Biochemist: The target is a bacterial ACT domain-containing protein, or one domain of it: MKDQVFRIEYYVTVADDRPGVGADLGKRLKDEGVNLLALSSFPLTAGRTQVDLVPEHPEQFTKAARKLNLVVGEPKIAFLIQGTDRPGAMGEVMSRLGAANVNVRATLGVCAGGNRYGGIVWVSQQDVELASRALGATSMTAHHV

The starting design is a 63-residue minibinder: MIKKLSENKFLIPQMENVYVLLDKKKRKLTMVLVDEEGKIEPLFNVKKEYYEDYLEKVKEAEQ

Predicted starting complex, target first:
């Protein structure tokens, strides 16, 4: 596959569904030196918001979360996609997952400027290894000689 | 306030309609929504390193 695909850890939390909550969360994490590769939010039933946080450095993030009293879930695995912005890029990703019979829970693809795109694919956690093989995913910390 | 559901299960409030469900038997924390009828909907498993913090809150409340 032409795109690079990485296995990433993400963490879930719940926030009030009110203006400014996302900005406050972002500032508190920034003040702790935490960089997020992605942040996604989704309204829940009953007016709460689920926030998915993809830290660049999970250990740094979890230490910061404890300090900030930010209650987060156990780490889950998703797939970060990076490549050239082109017609059908995410279609190829979805085709490989479909051919491997992977249960996809959610997708996101965005133009990043500079002729690049990024995406995230969330899968059922029981399908992580199957998806990883289908996409040729590597870890963000992998080194090759 | 902390609500005792059973000998081994407690709800610890986080925000309106949101609780941490502590299960002593499984040593597990779950973030849950609880509706007006008391129906519990699980959201995600809370990181286990928070478990002792919440257990201490339950112990204090049982005093």
């Amino acid at each position: 596959m032409k795109d690079q695909v990485f296995r990433i850890e993400y963490y879930v939390t719940v926030a009030d569904d009110r203006p400014g909550v996302g900005a406050d969360l972002g500032k508190r994490l920034k003040d702790e030196g935490v960089n997020l590769l992605a942040l996604s939010s989704f309204p829940l039933t009953a007016g709460r918001t689920q926030v998915d946080l993809v830290p660049e450095h999970p250990e740094q993030f979890t230490k910061a979360a404890r300090k900030l009293n930010l209650v987060v879930g156990e780490p889950k695995i998703a797939f970060l996609i990076q490549g050239t912005d082109r017609p059908g890029a995410m279609g190829e990703v979805m085709s490989r997952l479909g051919a491997a019979n992977v249960n996809v829970r959610a997708t996101l693809g965005v133009c990043a400027g500079g002729n690049r795109y990024g995406g995230i694919v969330w899968v059922s956690q029981q399908d992580v290894e199957l998806a990883s093989r289908a996409l040729g995913a590597t870890s963000m910390t992998a080194h090759h000689v | 306030m902390i609500k005792k559901l059973s000998e081994n299960k407690f709800l610890i409030p986080q925000m309106e309609n949101v609780y941490v469900l502590l299960d002593k038997k499984k040593r597990k924390l779950t973030m849950v929504l609880v509706d007006e009828e008391g129906k519990i909907e699980p959201l995600f498993n809370v990181k286990k390193e928070y478990y002792e913090d919440y257990l201490e809150k339950v112990k204090e409340a049982e005093q």

Where does it sit?

Structural biologist: Its strands cover the target's Val12 to Ala15, Leu44 and Arg48, and its backbone pairs with target Val72 and Glu74. Its helix meets target Arg66, Leu70 and Val71. These structures and all outcomes are computed, with nothing measured.

Biochemist: Each candidate is compared with the template, the best design so far. What does Y50E do?

Structural biologist: The binder's helical Tyr50 rests against target Arg66 and Val71 and hydrogen-bonds to the Leu70 backbone. With glutamate, the modelled interaction gets much weaker. No reliable placement emerges, probably because a carboxylate cannot replace the ring's packing.

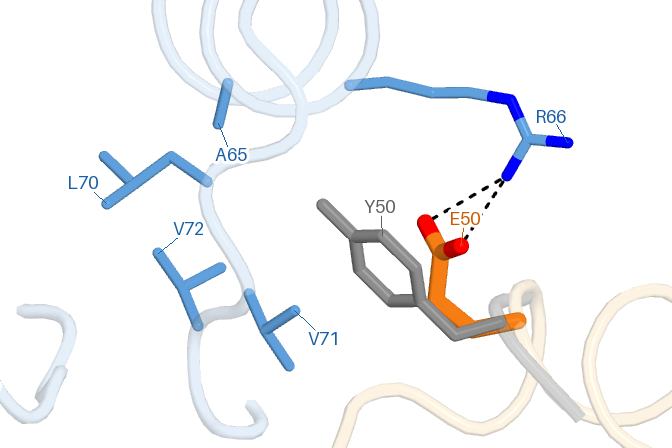
Y50E beside target Ala65, Arg66, Leu70, Val71 and Val72, with the old side chain gray, the new orange and target residues blue. The close-ups each come from a single predicted structure, whose polar contacts are dashed; some don't hold up in repeat predictions, and the text doesn't count them.

Biochemist: And V18E, F44H and E49W together?

Structural biologist: Binder strand residues Val18 and Phe44 contact target Arg48 and the patch around Val12, respectively; helical Glu49 grazes target Arg66. The calculation strongly disfavors this candidate. Its position becomes uncertain. Lost hydrophobic packing is plausible, but no edit can be singled out.

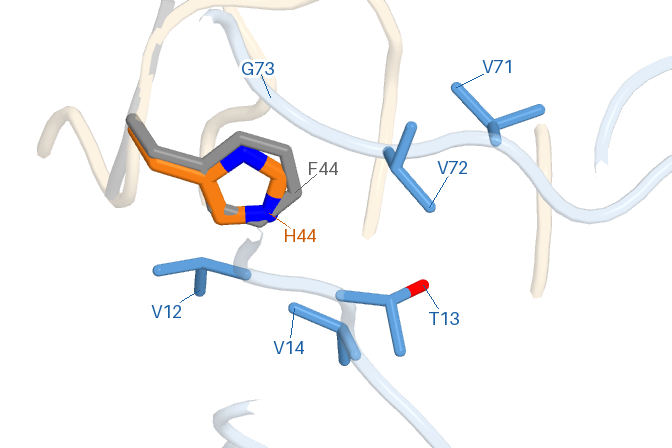
F44H, laid onto the earlier pose, with target Val12, Thr13, Val14, Val71, Val72 and Gly73.

Biochemist: What about E49D?

Structural biologist: This shortens the glutamate that grazes target Arg66. It comes out ahead in the prediction and becomes the template. Binder Asp49 makes a salt bridge and a backbone hydrogen bond with that arginine, suggesting better placement of the charge. Binder Glu16 also gains a salt bridge to target Arg48.

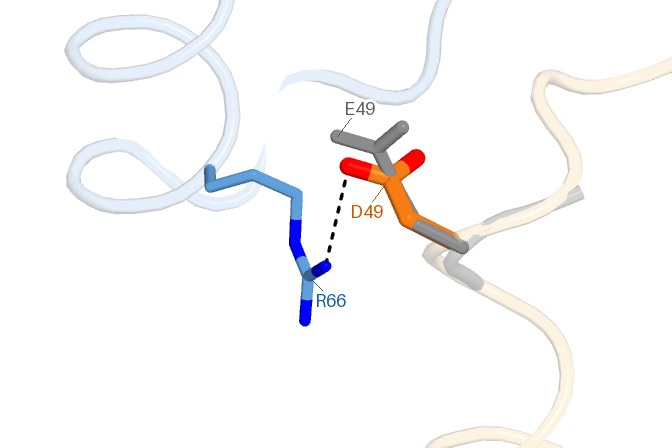
E49D with target Arg66.

Biochemist: How do L33R, Y50Q and D53S fare?

Structural biologist: In the binder, strand residue Leu33 brushes target Thr45 and Arg48, while Tyr50 lies against target Arg66 and Asp53 pairs with its charge. The predicted effect is strongly negative. No dependable pose remains, perhaps because two helix contacts go at once.

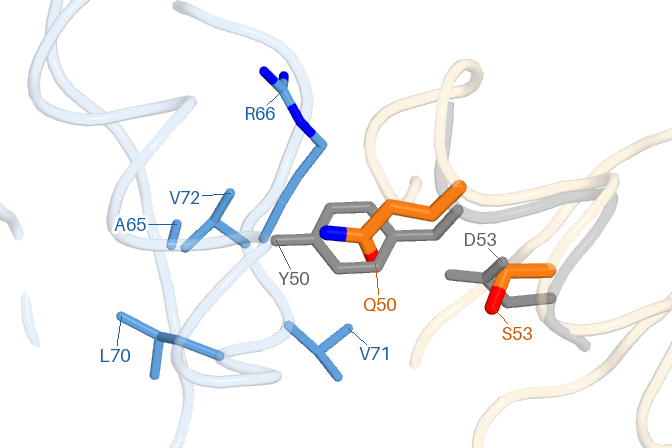
Y50Q and D53S with target Ala65, Arg66, Leu70, Val71 and Val72.

Biochemist: What happens with K47S?

Structural biologist: Lys47, in a binder loop, lies against target Tyr11, Thr62, Val72 and Glu74. The modelled interaction gets weaker. Serine keeps the backbone bond to target Val72 but seems too short for the packing, and binder Asp49 loses its salt bridge.

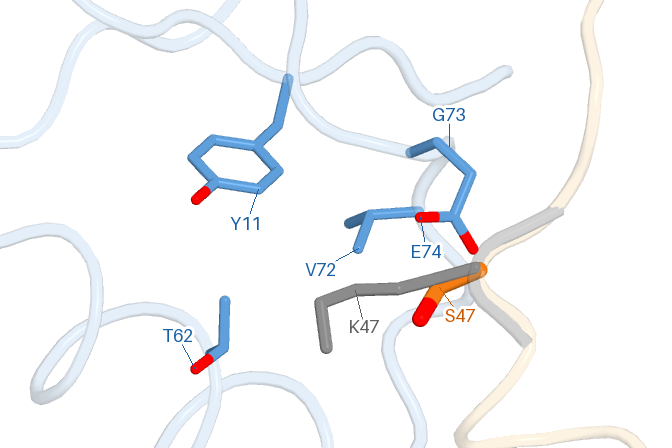
K47S with target Tyr11, Thr62, Val72, Gly73 and Glu74.

Biochemist: And Q63K?

Structural biologist: The binder's terminal Gln63 has no lasting target contact. The prediction is essentially unchanged, so the template stays. Lysine finds no steady partner either, which likely explains it.

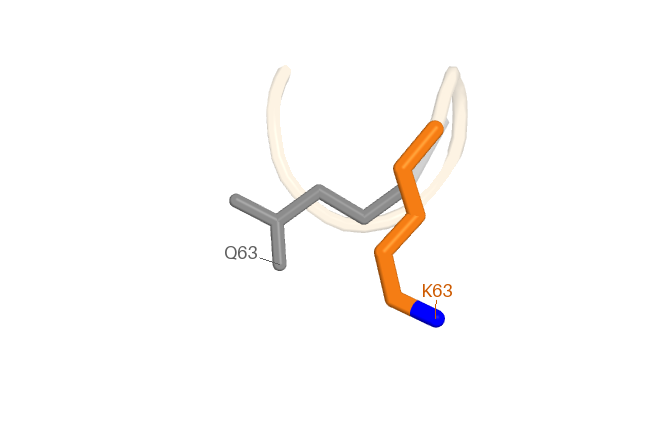
Q63K, with no target residue close enough to draw.

Biochemist: What about L33S, K47D and Y50N?

Structural biologist: Binder Leu33 skims target Thr45 and Arg48, Lys47 reaches target Tyr11, and Tyr50 covers target Leu70 and Val71. This candidate comes out far behind in the prediction. Aspartate keeps only the backbone bond, while serine and asparagine make glancing contacts. Lost packing at binder positions 47 and 50 probably contributes.

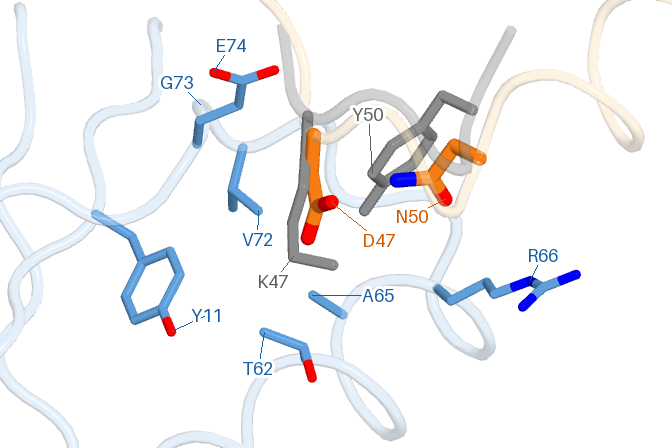
K47D and Y50N with target Tyr11, Thr62, Ala65, Arg66, Val72, Gly73 and Glu74.

Biochemist: What does the charge reversal E16K do?

Structural biologist: Binder loop residue Glu16 forms a salt bridge with target Arg48. The predicted effect is about neutral, and the edit is not kept. Lysine makes a backbone hydrogen bond to that arginine, and binder Asn17 gains contact with target Ala46. The bridge appears dispensable.

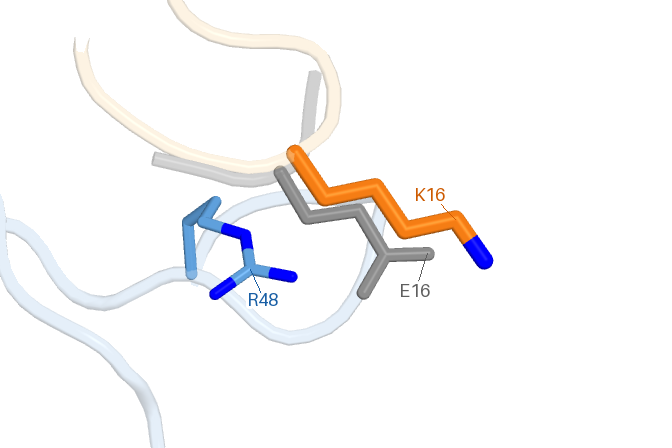
E16K with target Arg48.

Biochemist: And next door, M15Y?

Structural biologist: Met15, on a binder strand, nestles against target Val14, Ala15 and Arg48. The edit is disfavored by the calculation. Tyrosine touches target Asp16 and Arg48, leaving the two nonpolar residues, and binder Glu16 loses its bridge. Flexible methionine probably fits this spot better.

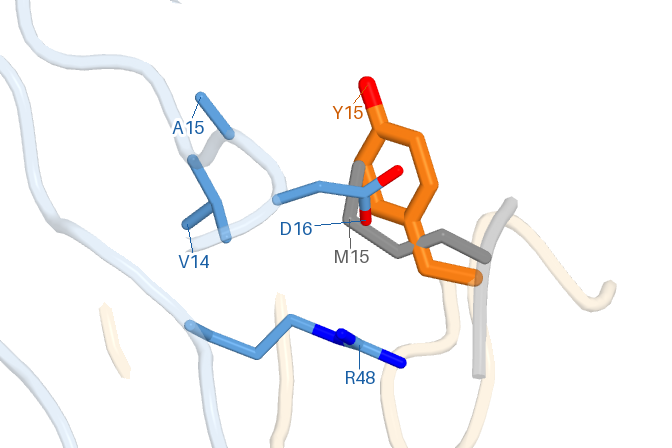
M15Y with target Val14, Ala15, Asp16 and Arg48.

Biochemist: How about L33M?

Structural biologist: Binder Leu33 only brushes target Thr45 and Arg48. The candidate comes out about level, leaving the template unchanged. Methionine settles against target Leu44 and Arg48, but binder Asp49 loses its bridge, so the changes may cancel.

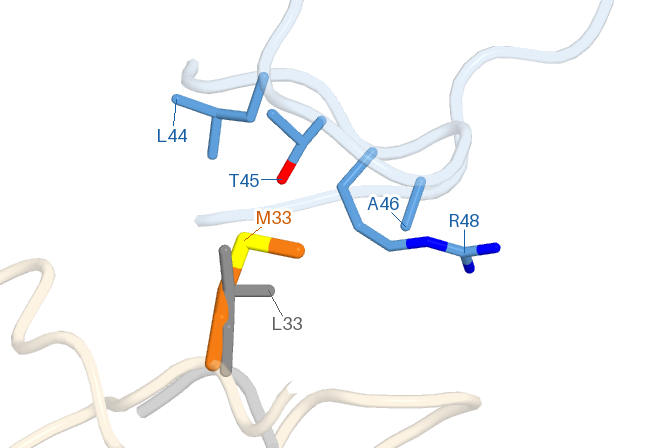
L33M with target Leu44, Thr45, Ala46 and Arg48.

Biochemist: What do F44Y, D49I and Y50N give?

Structural biologist: Binder Phe44 covers target Val12, Thr13 and Gly73, while Asp49 and Tyr50 engage target Arg66. The modelled interaction gets much weaker. The new tyrosine hydrogen-bonds to the target backbone at Val14 and Val71, but isoleucine cannot form the salt bridge and asparagine has no steady contact. The helix losses likely dominate.

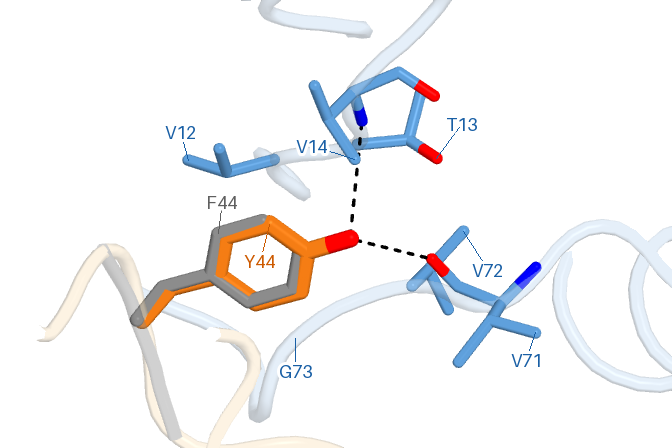
F44Y with target Val12, Thr13, Val14, Val71, Val72 and Gly73.

Biochemist: And N45Y, K48R and Y50Q?

Structural biologist: Binder Asn45 and Lys48 make backbone hydrogen bonds with target Glu74; Tyr50 contacts target Arg66, Leu70 and Val71. The predicted effect is strongly negative. Both Glu74 bonds survive, but glutamine reaches only the arginine, making the missing ring the likeliest cause.

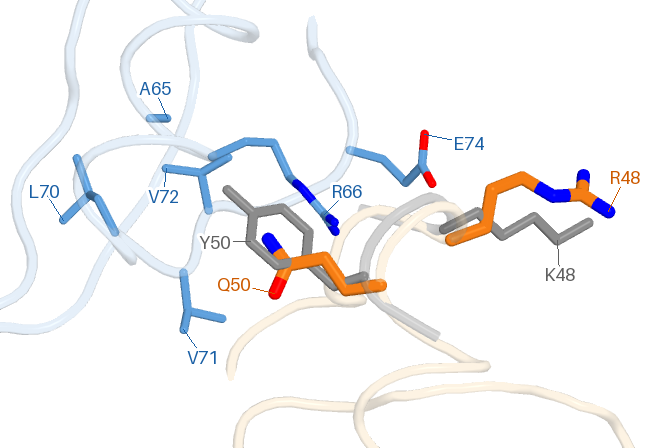
Y50Q and K48R with target Ala65, Arg66, Leu70, Val71, Val72 and Glu74.

Biochemist: What about F44W, K47A and Y50E?

Structural biologist: The original binder residues sit against target Val12, Tyr11 and Val71, respectively. The combination falls far behind in the prediction. Tryptophan still packs, reaching target Gln50, but alanine keeps only its backbone bond and glutamate scarcely meets target Arg66. Those two losses echo the earlier single edits; tryptophan's own effect is unresolved.

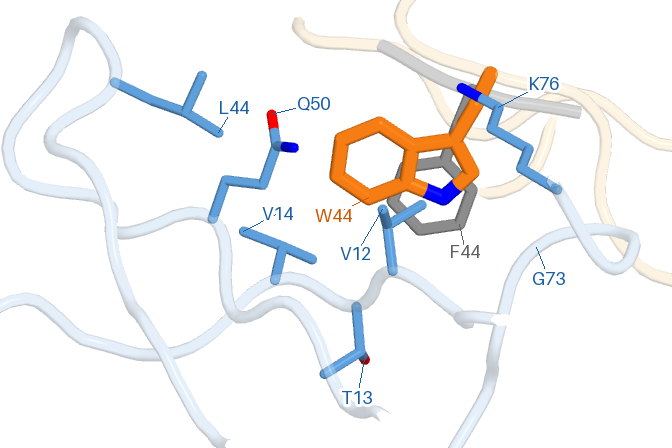
F44W with target Val12, Thr13, Val14, Leu44, Gln50, Gly73 and Lys76.

Biochemist: How do L43V, K47S and D53E fare?

Structural biologist: Binder strand residue Leu43 touches target Leu44, Lys47 lies along target Tyr11, and Asp53 bridges to target Arg66. They are heavily disfavored by the calculation. Valine contacts target Val14 and Leu44, but serine loses the packing and glutamate the bridge. K47S alone costs less, so the other edits probably add to the penalty.

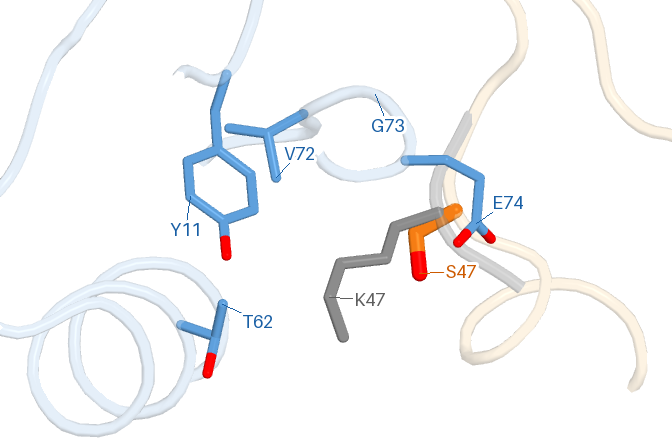
K47S with target Tyr11, Thr62, Val72, Gly73 and Glu74.

Biochemist: And L33A, L43A and Y50F?

Structural biologist: Binder Leu33 grazes target Thr45 and Arg48, Leu43 meets target Leu44, and Tyr50 bonds to the target's Leu70 backbone. The modelled interaction gets far weaker. Phenylalanine keeps the ring packing without the hydrogen bond, and both alanines hardly reach the target. The shortened leucines, the missing hydroxyl or both could be responsible.

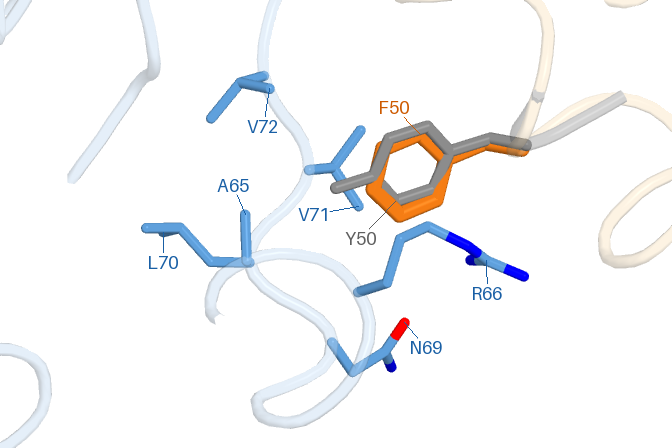
Y50F with target Ala65, Arg66, Asn69, Leu70, Val71 and Val72.

Biochemist: What does Y50W do?

Structural biologist: It replaces the binder ring lying on target Arg66, Leu70 and Val71. The prediction hardly moves, and the template keeps tyrosine. Tryptophan covers target Arg66, Asn69 and Val71 without the hydrogen bond, suggesting that a large aromatic surface can suffice.

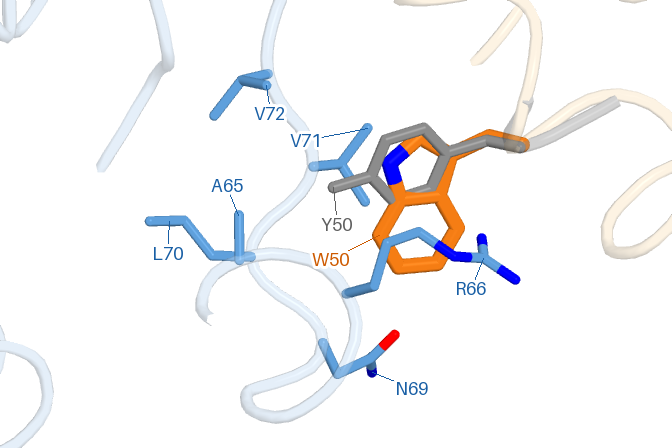
Y50W with target Ala65, Arg66, Asn69, Leu70, Val71 and Val72.

Biochemist: And F44Y alone?

Structural biologist: Binder Phe44 rests on target Val12, Thr13 and Gly73. The predicted effect is roughly neutral, so phenylalanine stays. Tyrosine adds packing and hydrogen bonds to the target's Val14 and Val71 backbones, perhaps offset by burying a hydroxyl and losing binder Glu16's bridge. This points to D49I and Y50N as the earlier combination's problem.

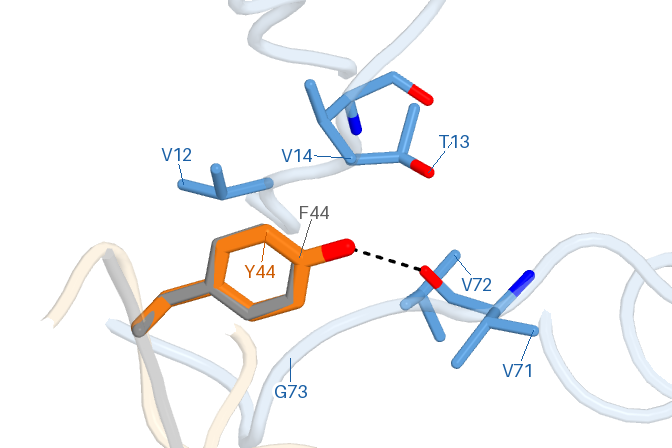
F44Y with target Val12, Thr13, Val14, Val71, Val72 and Gly73.

Biochemist: What about N17Y, V32I and I40E?

Structural biologist: The binder's loop residue Asn17 and strand residues Val32 and Ile40 all lack steady target contacts. The modelled interaction gets stronger, and this becomes the template. Tyrosine meets target Ala46, while the other two stay off the interface. Binder Leu33, Leu43 and Phe44 gain packing against target Arg48, Val14 and Val72, respectively. A closer fit may explain the gain, but no single edit can take the credit.

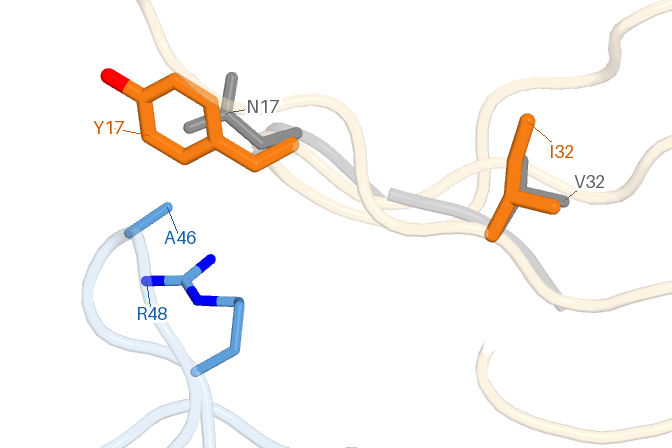
N17Y and V32I with target Ala46 and Arg48.

Biochemist: Which design is best overall?

Structural biologist: The one carrying E49D, N17Y, V32I and I40E. It comes out far ahead of the start in the prediction, with a confidently modelled interface: MIKKLSENKFLIPQMEYVYVLLDKKKRKLTMILVDEEGKEEPLFNVKKDYYEDYLEKVKEAEQ

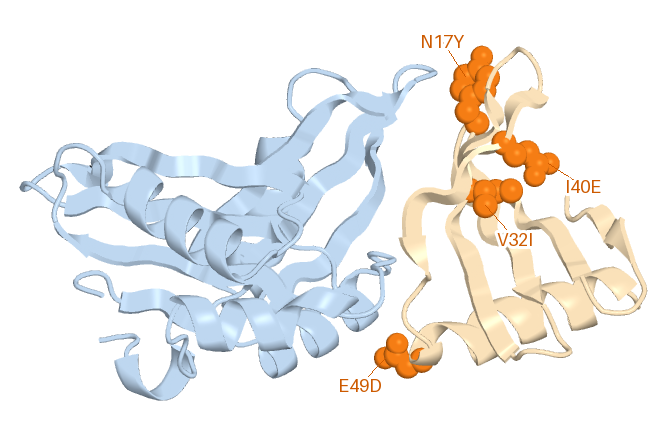
The final complex, with the target pale blue, the binder pale orange and side chains that differ from the start as orange spheres.

Biochemist: So what does this target want from a binder?

Structural biologist: The predictions favor backbone pairing with target Val72 and Glu74, surrounded by close packing. On the binder, that means tyrosine or tryptophan at 50, phenylalanine or tyrosine at 44, lysine's long chain at 47 and flexible methionine at 15. Aspartate at 49 suits target Arg66. Aspartate at 53, tyrosine at 17 and sizeable nonpolar residues at 33 and 43 also look useful, though that evidence comes mainly from combined edits.

The calculation disfavors nonaromatic polar residues at binder position 50, short side chains at 47 and tyrosine at 15. Extra hydrogen bonds alone do not guarantee a predicted gain.